Target, a BACON domain-containing protein from Bacteroidota: MKKKVLIALFGLFSFVFTSCSNDENTEDQIAGRTTDTIKLSQNEVNFSSASNSITITTQSKAWWLSGIGLNSDRIDVKKEDMLSENFKVINSEFQVERKDGTNIIITFNPNKTNAERVLYVTLQAGNRFEQIRVLQSK

Starting binder, a nanobody: EVQLVESGGGLVQPGGSLTLSCAASGSISSFNYMAWYRQAPGKKRELVAGIHPHDITDYADSVKGRFTISRDNAKNSVYLQMNSLRAEDTAVYYCAVLDVFKLGNGHWGQGTLVTVSS

Folding the sequences together gives this model.
Amino acid sequence: MKKKVLIALFGLFSFVFTSCSNDENTEDQIAGRTTDTIKLSQNEVNFSSASNSITITTQSKAWWLSGIGLNSDRIDVKKEDMLSENFKVINSEFQVERKDGTNIIITFNPNKTNAERVLYVTLQAGNRFEQIRVLQSK
Amino acid sequence: EVQLVESGGGLVQPGGSLTLSCAASGSISSFNYMAWYRQAPGKKRELVAGIHPHDITDYADSVKGRFTISRDNAKNSVYLQMNSLRAEDTAVYYCAVLDVFKLGNGHWGQGTLVTVSS
């Protein structure tokens, strides 16, 4: 019973579970082993405190918007926009637009706070997650 | 620290059903992607089903139409309903959570064994 279960389970689990930490360290731990089909042209952007805009591209249209965050605030995005190849998410602080499936246009309005801000735009294809981080100086 | 505990695994005959549950301890309010993965003998860990904001779901092709992921945020829990089970569904099933704003900040459960055998 213990030997049988151990041998049966660890016949493969010894191959994989003794290496669980390696799997967790070699790729996005939750994203599994899916190929990056999104391929962001840029994933980190540095803006001054002024109004700035950038266009970031993807290699594929086969993704959806997983979420937008500003610092610790999660931006409420309609389900229809998250799934659309063309959307605009606009508020007083920023605009995030997806145009023609592969263009992501980010406009960050002037930073009138006393602190650096970070805008997060997270994309997903299957269980592959890719994130744009836009840092804006104070 | 978040801890995830899976339950509901066991031995079931082909064509049978099981419901897996995953309960989180601690706050999971920042974890907005929840998923079930599995690892069969001789295979790498693979996605089975994921649930995203607004309950948008995705499934591995091998389980579409047979498995359903759901969640109850008030109970800090995620579920996997498995119907029409097949021998190839035999695996250790893992619950996982991720904050999509902090990639690489995911948590795994310890796993629950599902054996589909006559």

The site centers on target strands carrying W64, Q124 and F129. The nanobody's CDR2 covers target W64 and the nearby K79, M82 and L83, while CDR3 reaches from target F129 to G67–G69 and the framework meets target I30. Numbering is sequential along each chain, not an antibody scheme.

All structures and binding effects here are computed, not measured. Each mutant is built on the best design so far, the reference, and compared with it.

## Mutant 1: S29→A

Binder S29, in CDR1, has no stable target contact. Relative to the reference, S29→A is predicted to bind about the same and is not kept. Alanine only grazes target R74, so this position probably contributes little.

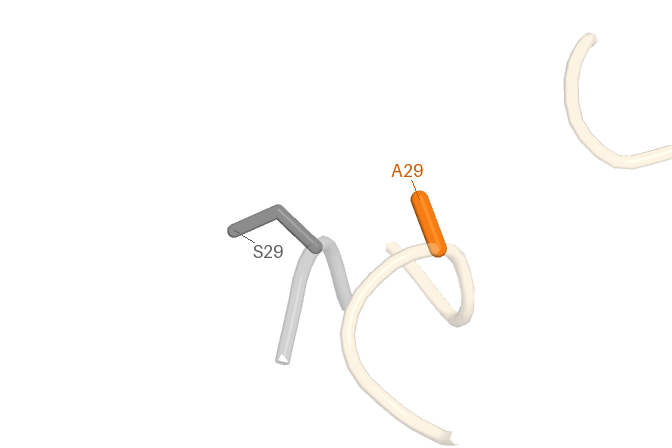
S29→A, with the old side chain gray and the new orange; target residues, blue in close-ups, are too distant to appear. These views use one predicted model apiece and draw its polar contacts as dashes; some don't hold up in repeat predictions, and the text doesn't count them.

## Mutant 2: F101→R

In CDR3, F101 lies against target G67, I68, G69, R74 and Y120. The binder with F101→R roughly matches the reference in predicted binding and is set aside. Arginine moves toward target N71 and S72, keeping Y120 and a backbone hydrogen bond to Q131. New contacts elsewhere may offset the lost packing.

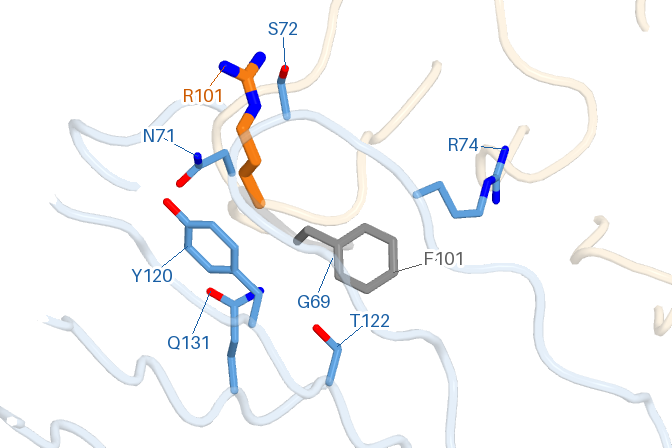
F101→R among target N71, S72, Y120 and Q131.

## Mutant 3: H52→Y and I56→M

In CDR2, H52 touches target W64 and hydrogen-bonds to Q124, while I56 meets target K79, M82 and L83. Modeling suggests that the binder retains its affinity, so the reference stands. Tyrosine keeps histidine's partners and adds target F129 and G126, without evident benefit. Methionine covers the same patch as isoleucine.

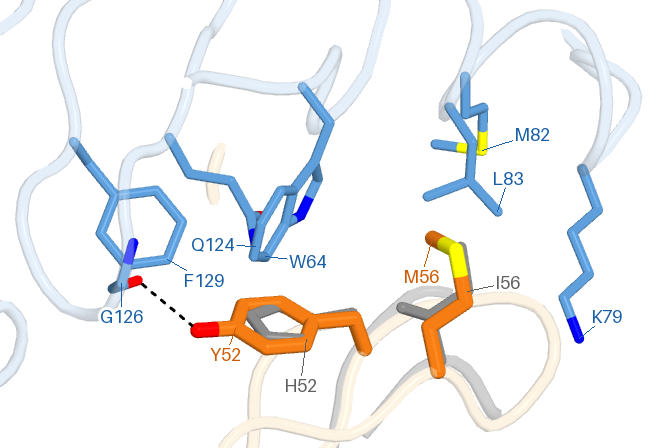
H52→Y and I56→M with target W64, K79, M82, L83 and Q124.

## Mutant 4: D58→L and V100→H

CDR2's D58 skims target W64, Q124 and G126; CDR3's V100 touches target F129 and makes backbone hydrogen bonds to T122 and Q131. The pair is expected to bind about as well as the reference and is dropped. Leucine stays peripheral. Histidine reaches target S66, G67 and R74 as binder F101 loses G67, perhaps an even trade.

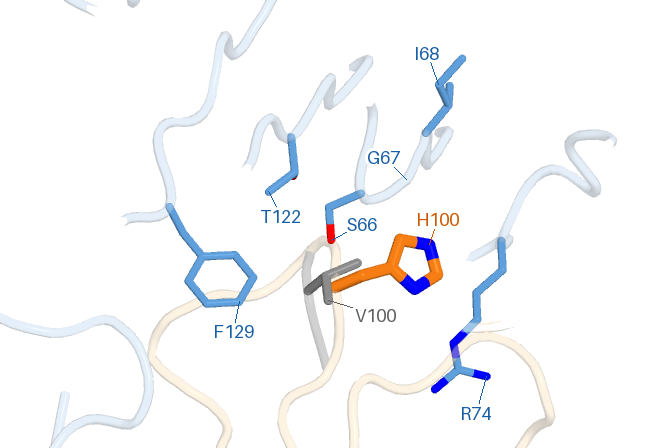
V100→H beside target S66, G67, R74 and T122.

## Mutant 5: H54→Y and L98→R

CDR2's H54 hydrogen-bonds to the target's V77 backbone and touches K79; CDR3's L98 rests on target I30 and F129. This mutant is predicted to underperform the reference and is discarded. No reliable pose emerges, so contacts cannot show which swap is responsible.

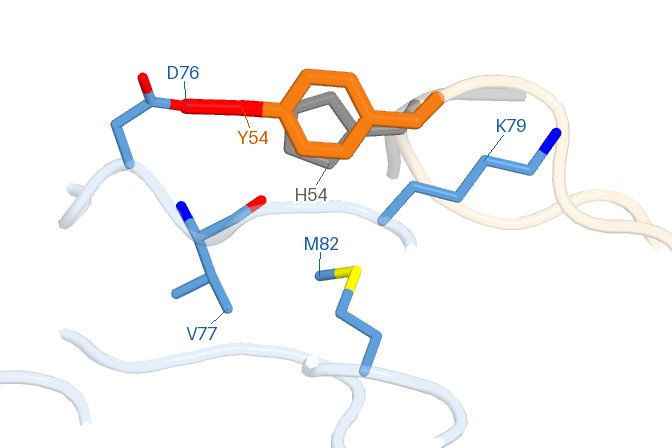
H54→Y near target D76, V77, K79 and M82.

## Mutant 6: D58→N and G106→I

Binder D58 brushes target W64, Q124 and G126, and CDR3's G106 brushes target I30. Modeling suggests that the binder gains affinity, and it becomes the reference.

Asparagine settles against target W64, while isoleucine only grazes I30 and R33. In the shifted pose, binder Y33 and H52 gain hydrogen bonds to target Q124 and W64 respectively, though some contacts with target I30 go. Removing a charge beside tryptophan may help, but neither swap is tested alone.

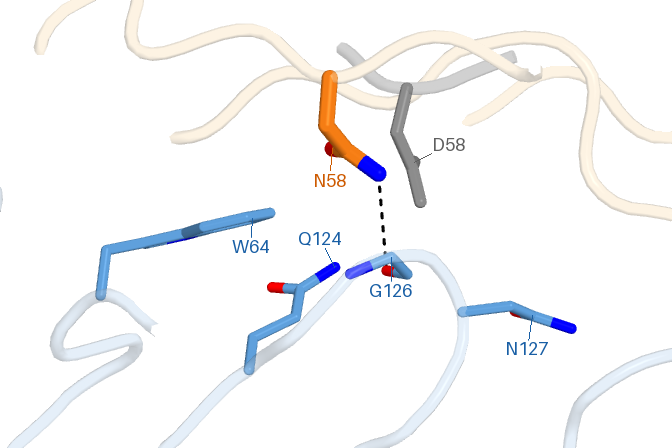
D58→N with target W64, Q124, G126 and N127.

## Mutant 7: F101→M and L103→M

Binder F101 covers target G67–G69, R74 and Y120, and its CDR3 neighbor L103 touches target F129. Relative to the reference, the pair is predicted to bind worse and is dropped. Binder M103 adds target Q131, but M101 loses target G67, I68 and Y120, and the newly gained hydrogen bonds disappear. Methionine may cover this glycine-rich surface less well than a flat ring.

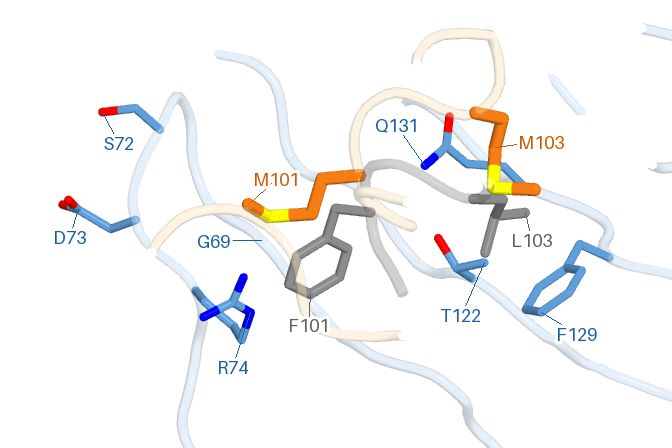
F101→M and L103→M with target G69, D73, R74, F129 and Q131.

## Mutant 8: L98→G

Binder L98 leans on target F129. The binder with L98→G falls far below the reference in predicted binding and is rejected. Its pose is uncertain, but removing the side chain probably sacrifices hydrophobic packing and loosens CDR3.

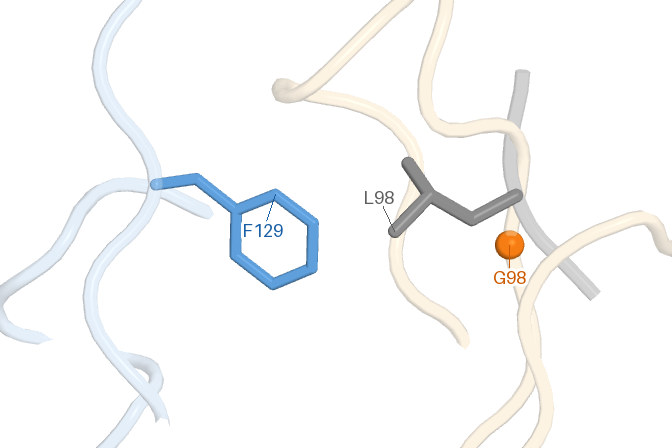
L98→G beside target F129.

## Mutant 9: L98→I and F101→R

Binder L98 meets target F129, and binder F101 spans target G67–G69, R74 and Y120. Modeling suggests a loss of affinity, so neither swap stays. Isoleucine makes no lasting contact, while arginine bonds to the target's S72 backbone but loses most of the ring's packing. Since F101→R alone is neutral in the starting design, losing contact at 98 is the likelier cause.

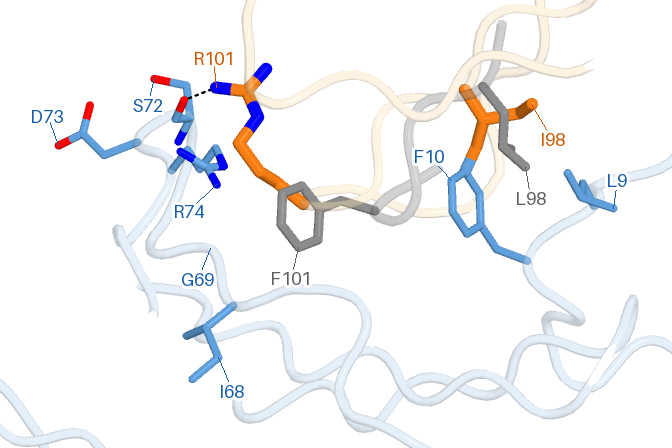
L98→I and F101→R with target I68, G69, S72 and R74.

## Mutant 10: H52→F and V100→Y

Binder H52 hydrogen-bonds to target W64 and Q124; binder V100 sits against target S66, T122 and F129. The pair is predicted to bind far worse than the reference and is discarded. There is no dependable pose to inspect. Phenylalanine cannot make histidine's hydrogen bonds, which may matter, though tyrosine's bulk could also contribute.

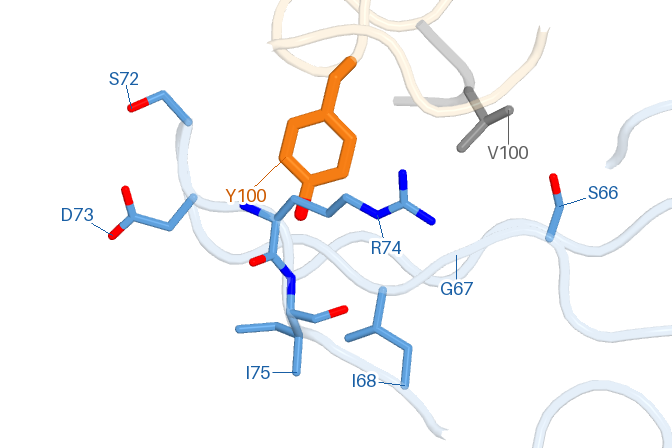
V100→Y, laid onto the reference pose, near target S66, G67, I68 and R74.

## Mutant 11: H52→T

Besides bonding to target W64 and Q124, binder H52 presses against target S66. The binder with H52→T is predicted to outbind the reference by a wide margin and replaces it.

Threonine itself only skims target W64 and Q124. The pose shifts, giving up some hydrogen bonds while binder F31, H54 and I56 gain packing against target R74, M82 and W64 respectively. A smaller residue probably lets the surrounding loops seat better.

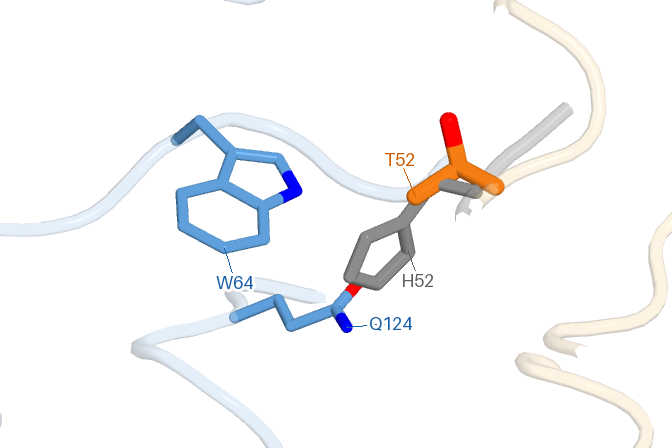
H52→T beside target W64 and Q124, with the old binder laid onto the new pose.

## Mutant 12: F31→Y and F101→W

CDR1's F31 touches target R74, and binder F101 still covers target G67–G69, R74 and Y120. Modeling suggests that the binder loses affinity, so the reference stands. Tyrosine keeps target R74, but tryptophan loses Y120, so the larger ring may fit less well.

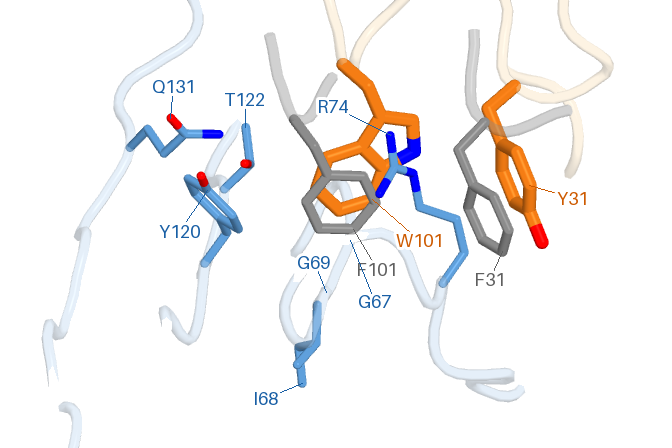
F31→Y and F101→W with target G67–G69, R74 and Y120.

## Mutant 13: T52→V

Binder T52 lightly contacts target W64 and Q124. Relative to the reference, T52→V is expected to bind far worse and is rejected. Valine grazes the same residues and target S66, so contacts hardly explain the drop. Because valine replaces threonine's hydroxyl with a methyl at similar size, polarity probably matters here.

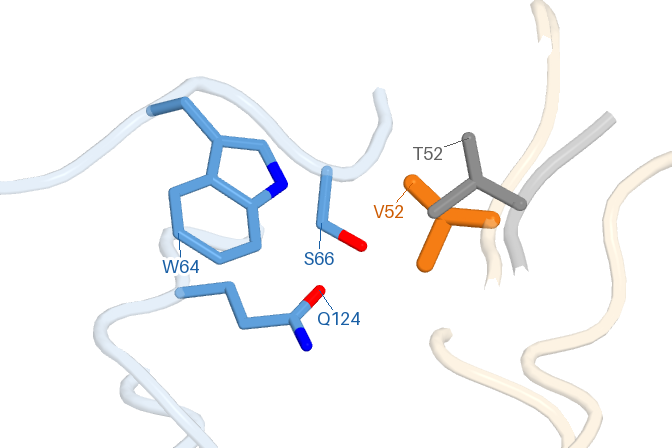
T52→V with target W64, S66 and Q124.

## Mutant 14: Y59→H and I106→V

Neither Y59 in CDR2 nor I106 in CDR3 holds a steady contact in the reference. The mutant roughly matches it in predicted binding and is not kept. Neither replacement engages the target, which likely explains the tie.

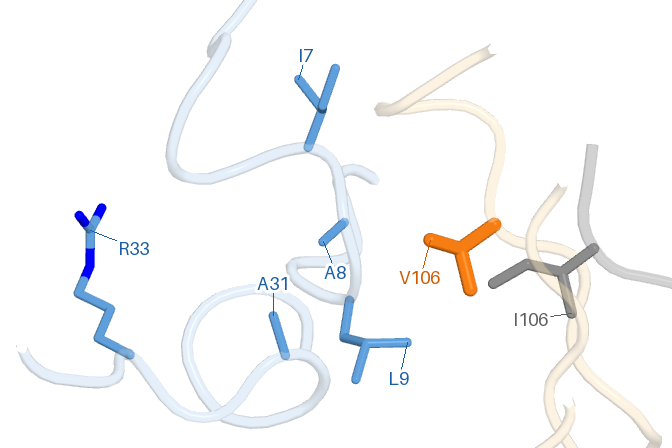
I106→V with target I7, A8, L9, A31 and R33.

## Mutant 15: I56→L and V100→Y

Binder I56 touches target W64, K79, M82 and L83; binder V100 meets target S66, T122 and F129. Modeling suggests that affinity holds about level, and the reference is unchanged. Leucine loses target W64. Tyrosine hydrogen-bonds to target S66 and reaches G67, while binder F101 cedes target G67 and I68 to binder F31. Gains and losses may cancel.

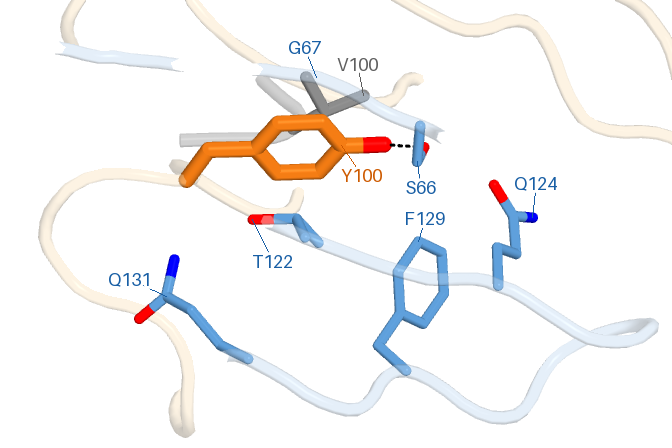
V100→Y among target S66, G67, T122, F129 and Q131.

## Mutant 16: L98→K and L103→I

Both binder leucines rest on target F129. The pair is predicted to bind better than the reference, and both swaps are carried forward.

Lysine keeps target F129 and adds a salt bridge to E27, while isoleucine extends along target F129, E130 and Q131. In the framework, Y37 gains a hydrogen bond to target E27, and R45 meets target I30 and A31. Lysine's hydrocarbon stem and charged tip plausibly suit a ring beside an acid, though either swap could drive the gain.

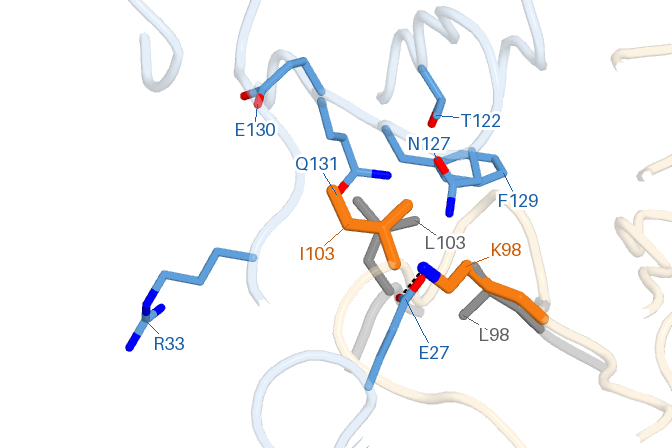
L98→K and L103→I with target E27, F129, E130 and Q131.

## Mutant 17: I103→P and I106→G

Binder I103 lies along target F129–Q131, and binder I106 now touches target E27. This mutant underperforms the reference in the prediction and is dropped. Proline keeps only target F129 and glycine has no stable contact, so lost packing is a likely cause, perhaps alongside an altered loop shape.

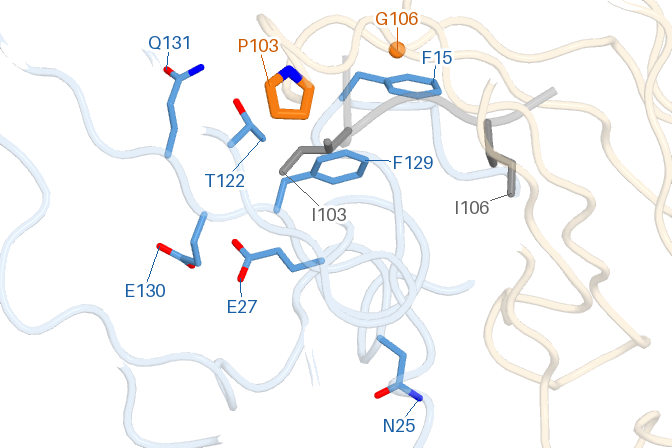
I103→P and I106→G with target E27, F129, E130 and Q131.

## What the predictions favor

The best design overall: EVQLVESGGGLVQPGGSLTLSCAASGSISSFNYMAWYRQAPGKKRELVAGITPHDITNYADSVKGRFTISRDNAKNSVYLQMNSLRAEDTAVYYCAVKDVFKIGNIHWGQGTLVTVSS

It carries H52→T, D58→N, L98→K, L103→I and G106→I. Its interface is confidently modeled, and it is predicted to bind far better than the start.

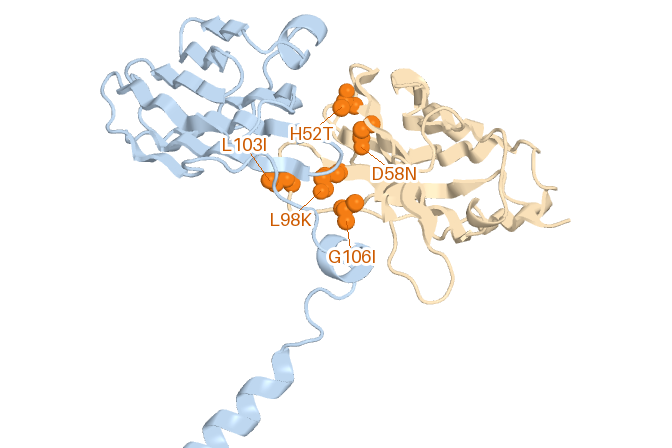
The final complex, with the target pale blue, the binder pale orange and changed side chains as orange spheres.

The clearest predicted preference is for a small polar side chain at binder position 52, beside target W64 and Q124. Nearby, the models favor a hydrophobic residue at 56 against target M82 and L83, and possibly asparagine at 58.

In CDR3, they favor a side chain at 98 that reaches target F129, with lysine also pairing with target E27. Isoleucines at 103 and 106 add packing, though their support, like that for K98 and N58, comes from paired swaps. Phenylalanine at 101 covers target G67–G69 and Y120, and no replacement tried improves on it. Position 100 accepts larger residues in some settings.

The predictions argue against nonpolar residues at 52 and glycine at 98. Less firmly, they disfavor methionine or tryptophan at 101, and proline at 103 combined with glycine at 106.